Biochemist: The target is an ATPase from Gammaproteobacteria, possibly just one domain of it: MNNVMLDIETVGSGSNAAIVSIGAVFFDPLNGKLGDTFYAVINLKSAAYYGEIDAGTVMWWMKQSEEARAVFNDDKAVSLKDALTEFTTFMAKVPEFKNRYVWGNGCTFDNVIVGNAFKKARISQPWPYSGDRDVRTIVDLGRNILGTDPKYTMKREGVAHNALDDAIHQAKYVSEIYSQLKQPFVEVKA

The starting binder is a nanobody, numbered sequentially along its chain: QVQLQESGGGLVQAGGSLRLSCAASGSIDSGNIMGWYRQAPGKEREFVATISKRGVTWYADSVKGRFTISRDNAKNTVYLQMNSLKPEDTAVYYCAVILLDPDDEGHPPVYWGQGTQVTVSS

Structural biologist: The structures and binding effects here are all computed predictions, not experimental measurements.

Biochemist: Is L to H at position 100 predicted to make the binder's hold weaker or stronger?

Structural biologist: Much weaker, most likely. In CDR3, L100 rests against the target's T85 and I123, while its backbone hydrogen-bonds with S124. With histidine, no reliable bound arrangement emerges. A polar ring probably suits this spot poorly.

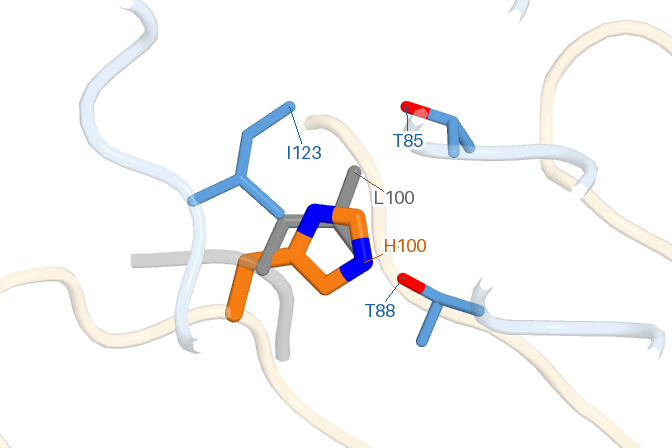
L to H at position 100 near the target's T85, T88 and I123, with the old side chain gray, the new one orange and target residues blue. Dashes in these pictures mark polar contacts in a single prediction; the text goes by what most predictions agree on, which may be fewer bonds.

Biochemist: Would you keep or drop S to N at position 52?

Structural biologist: Drop it; predicted binding suffers. S52 in CDR2 hydrogen-bonds to E86 on a target helix. Asparagine loses that bond and only grazes T85, perhaps because it is too long for the space.

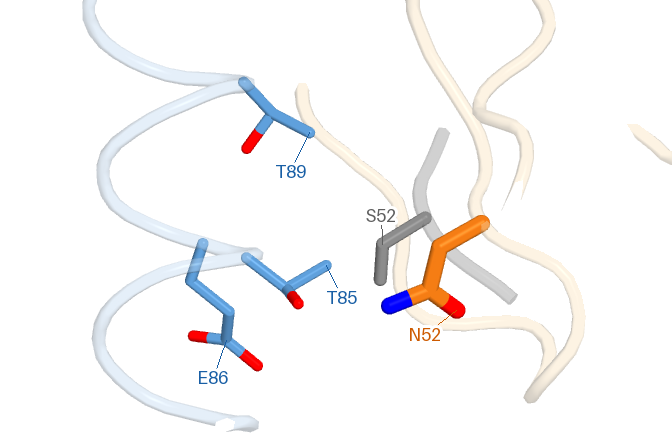
S to N at position 52, with the target's T85, E86 and T89.

Biochemist: Is L to F at position 100 worth making?

Structural biologist: Probably not; binding is predicted to fall sharply. Leucine's contacts with the target's T85, I123 and S124 again give way to an uncertain placement. Phenylalanine is hydrophobic, so polarity alone cannot explain both results. The site seems to prefer a branched aliphatic chain to a ring.

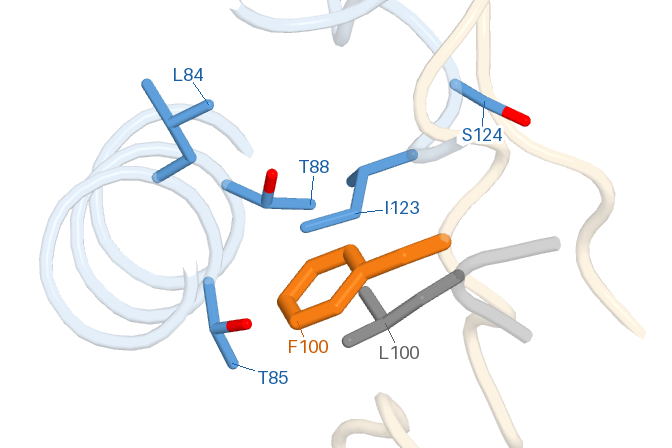
L to F at position 100, laid onto the earlier design's pose, with the target's L84, T85, T88, I123 and S124.

Biochemist: True or false: P to S at position 108 boosts predicted affinity.

Structural biologist: False; predicted affinity stays about level, so proline remains. P108 in CDR3 lies against the target's F97 and S124, whereas serine merely brushes S124. That packing appears dispensable.

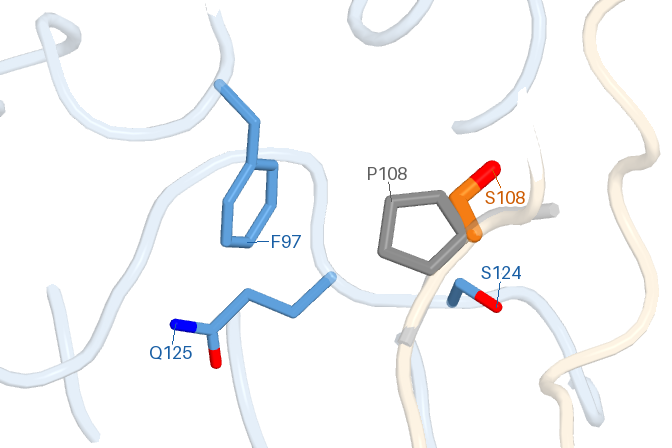
P to S at position 108, with the target's F97, S124 and Q125.

Biochemist: Would L to S at position 99 be a gain or a loss?

Structural biologist: A predicted gain, making this the best design so far. L99 in CDR3 has no lasting contact with the target, and serine scarcely reaches S124. The contacts don't explain the improvement, though a smaller residue might help the loop settle.

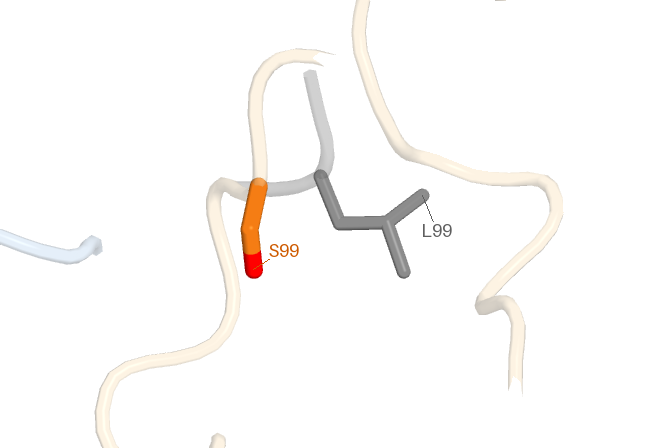
L to S at position 99, with no target residue close enough to be drawn.

Biochemist: On top of that, is P to S at position 109 expected to weaken or strengthen binding?

Structural biologist: It is predicted to strengthen it, and is carried forward too. Neither residue at this CDR3 position touches the target consistently. Elsewhere, the binder's K64 regains a salt bridge to the target's D36, also present in the starting design. Any benefit is probably indirect, perhaps from freeing the backbone of proline's constraint.

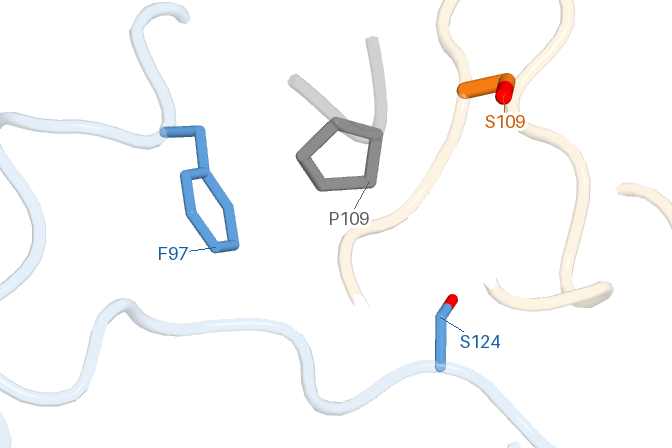
P to S at position 109, with the target's F97 and S124.

Biochemist: Keep or drop H to D at position 107?

Structural biologist: Drop it; modelled binding falls below that of the best design so far. Both side chains lie against the target's F97 from CDR3. A carboxylate is presumably a poorer partner for that aromatic ring than histidine is.

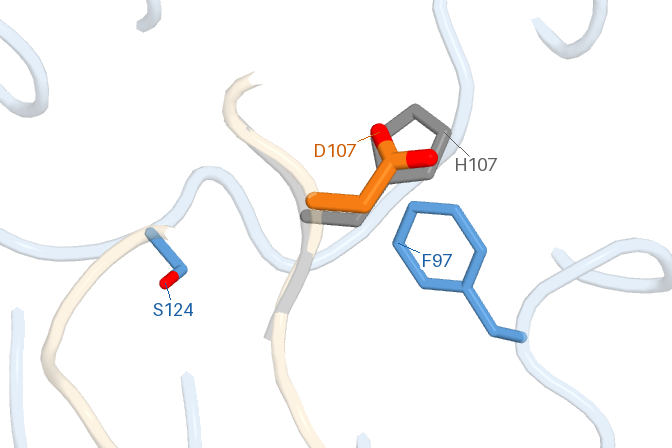
H to D at position 107, with the target's F97 and S124.

Biochemist: Is P to L at position 108 worthwhile?

Structural biologist: Probably not; weaker binding is expected. Leucine touches the target's F97 and S124 just as proline does, so the contacts give no clear reason. Since serine is tolerated in the starting design, bulk may matter more than losing the ring.

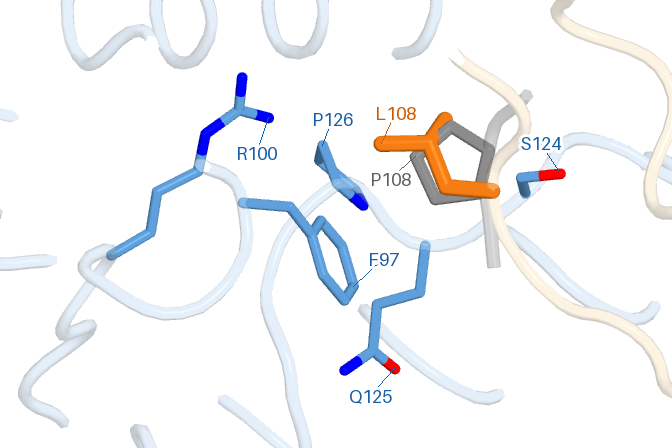
P to L at position 108, with the target's F97, R100, S124, Q125 and P126.

Biochemist: True or false: S to N at position 52 raises computed affinity with S99 and S109 in place.

Structural biologist: False; predicted affinity drops steeply. This time asparagine preserves serine's hydrogen bond to the target's E86, so losing that bond cannot account for both outcomes. A preference for a small side chain would fit both.

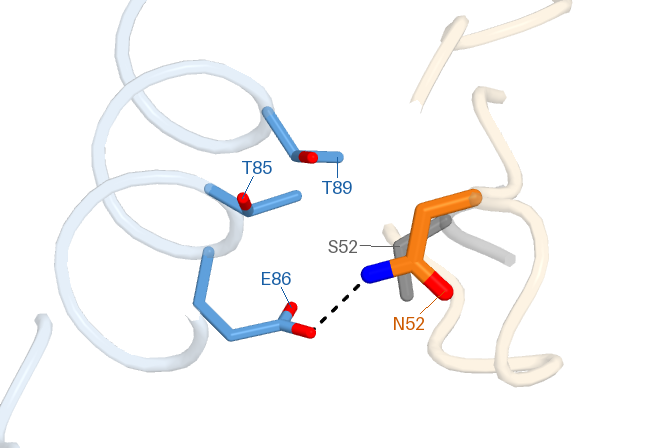
S to N at position 52, with the target's T85, E86 and T89.

Biochemist: R to K at position 54: gain or loss?

Structural biologist: A predicted loss. R54 in CDR2 both presses against the target's D82 and forms a salt bridge with it. Lysine keeps only the bridge, and the link from the binder's K64 to D36 disappears. Arginine's broad guanidinium group seems to offer more than charge.

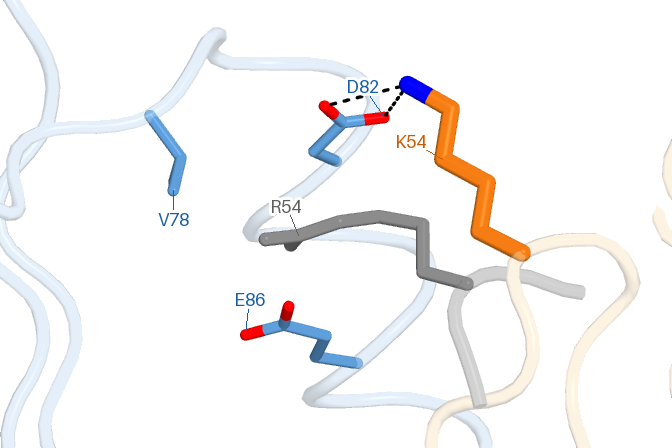
R to K at position 54, with the target's V78, D82 and E86.

Biochemist: With P to T at position 102, is predicted binding weaker or stronger?

Structural biologist: Weaker, most likely. P102 in CDR3 nestles against I123 and S124 in a target loop. Threonine barely reaches S124, and the binder's W58 loses touch with the target's D36. Proline plausibly supplies both a nonpolar surface and a useful bend.

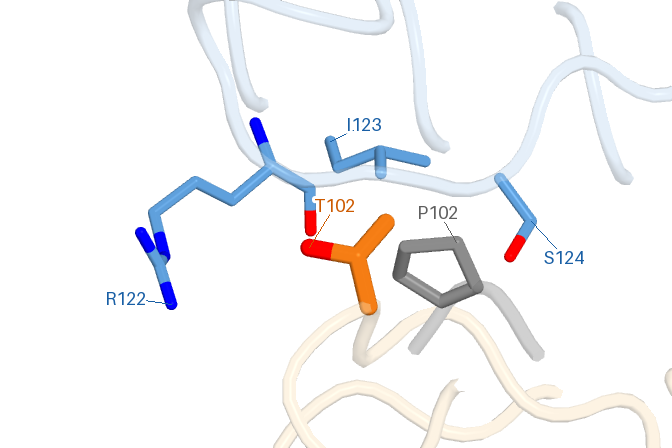
P to T at position 102, with the target's R122, I123 and S124.

Biochemist: Would you keep or drop W to F at position 58?

Structural biologist: Keep it; predicted binding improves, and this becomes the best design so far. W58 in CDR2 contacts the target's D36, T89, F90 and K93, and phenylalanine retains all but D36. The binder's S52 loses its bond to E86, but its F47 now meets A92 and its T50 hydrogen-bonds to the backbone of T89. The smaller ring may let the binder sit more snugly on the helix.

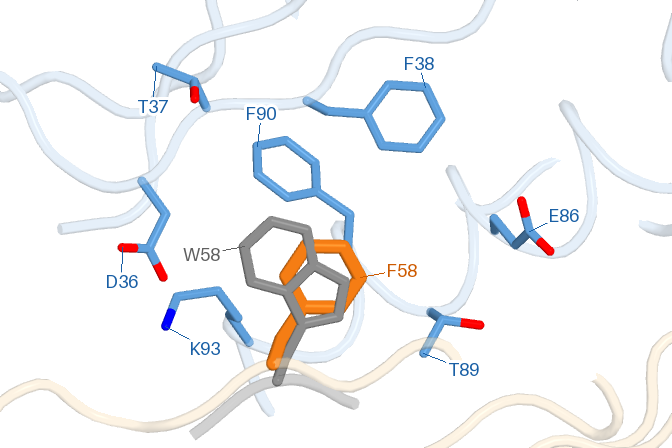
W to F at position 58, with the target's D36, T37, F38, E86, T89, F90 and K93.

Biochemist: Is I to N at position 33 worth adding?

Structural biologist: Probably not; a large fall in binding is predicted. I33 in CDR1 covers the target's T85, T88 and T89. Asparagine still touches T89 and hydrogen-bonds to the backbone of T85, but gives up the other packing. The bond apparently cannot replace nonpolar contact with these threonines.

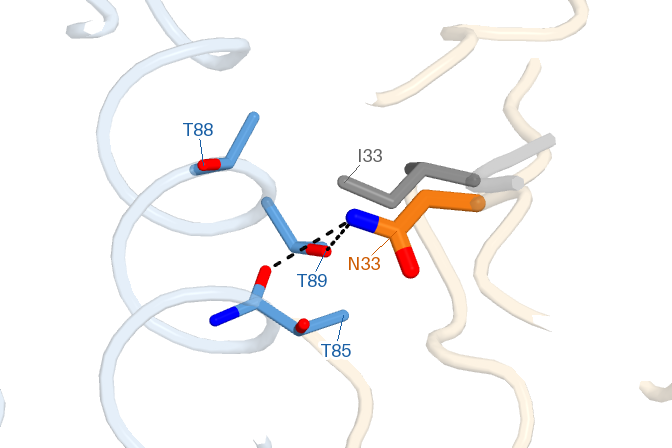
I to N at position 33, with the target's T85, T88 and T89.

Biochemist: True or false: R to K at position 54 boosts modelled affinity alongside F58.

Structural biologist: False; computed affinity goes down. Arginine now bridges to both D82 and E86 on the target, while lysine pairs only with D82, still packing against it. The binder's S52 recovers its bond to E86, but its I33 slips off T85. Arginine seems better at spanning the acidic pair.

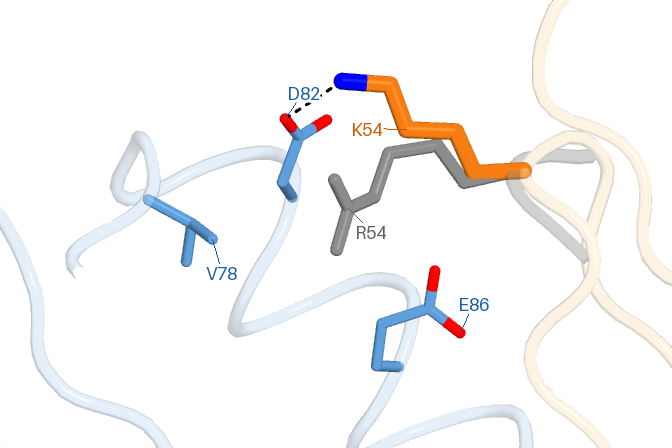
R to K at position 54, with the target's V78, D82 and E86.

Biochemist: Is F to Y at position 58 a gain or a loss?

Structural biologist: A large predicted loss. Tyrosine touches the same target residues, T89, F90 and K93, and the binder's S52 bonds to E86 again. However, the binder's I33, F47 and T50 lose their respective contacts with T85, A92 and T89. The hydroxyl may disturb the fit, as tryptophan's extra bulk may to a lesser degree.

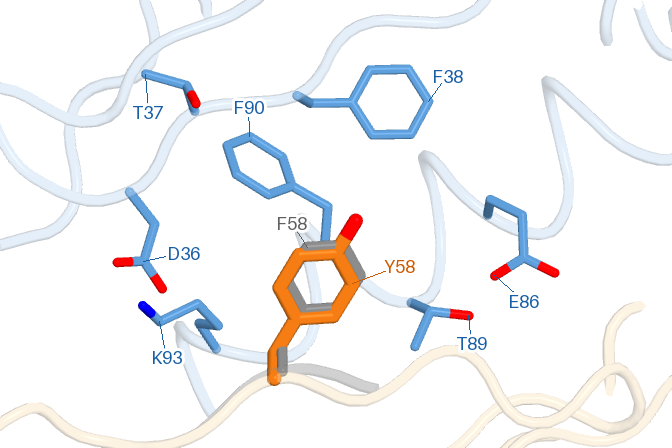
F to Y at position 58, with the target's D36, T37, F38, E86, T89, F90 and K93.

Biochemist: Which design is best overall?

Structural biologist: The one combining W to F at position 58, L to S at position 99 and P to S at position 109. It has a confidently modelled interface and is predicted to bind far better than the starting design: QVQLQESGGGLVQAGGSLRLSCAASGSIDSGNIMGWYRQAPGKEREFVATISKRGVTFYADSVKGRFTISRDNAKNTVYLQMNSLKPEDTAVYYCAVISLDPDDEGHPSVYWGQGTQVTVSS

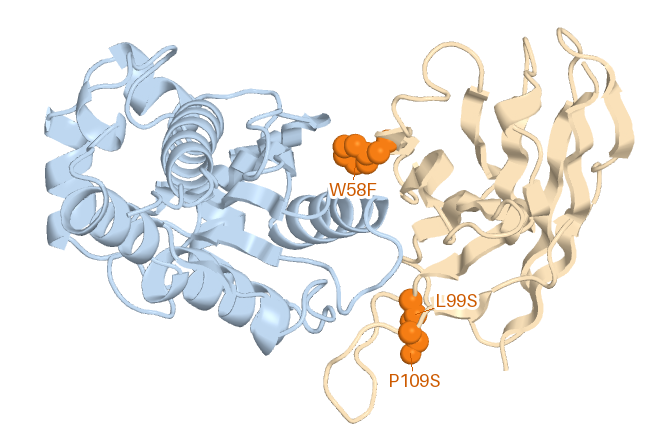
The final complex, with the target pale blue, the binder pale orange and side chains that differ from the start as orange spheres.

Biochemist: What does this target want from a binder?

Structural biologist: The predictions favor close nonpolar packing on its helical face, with binder I33 over the threonines, F58 against T89, F90 and K93, and L100 between the helix and I123, its backbone bonded to S124. They favor arginine at binder position 54 for the target's D82 and E86, with a small serine at 52. In CDR3, they favor P102 against the target loop, H107 beside the target's F97, and serines at 99 and 109, which make little or no contact.

The binder's framework also contributes through Y37, F47 and K64, though these positions are untested. The substitutions to avoid, as predicted, are histidine or phenylalanine at 100, asparagine at 33 or 52, tyrosine at 58, lysine at 54, threonine at 102, aspartate at 107 and leucine at 108.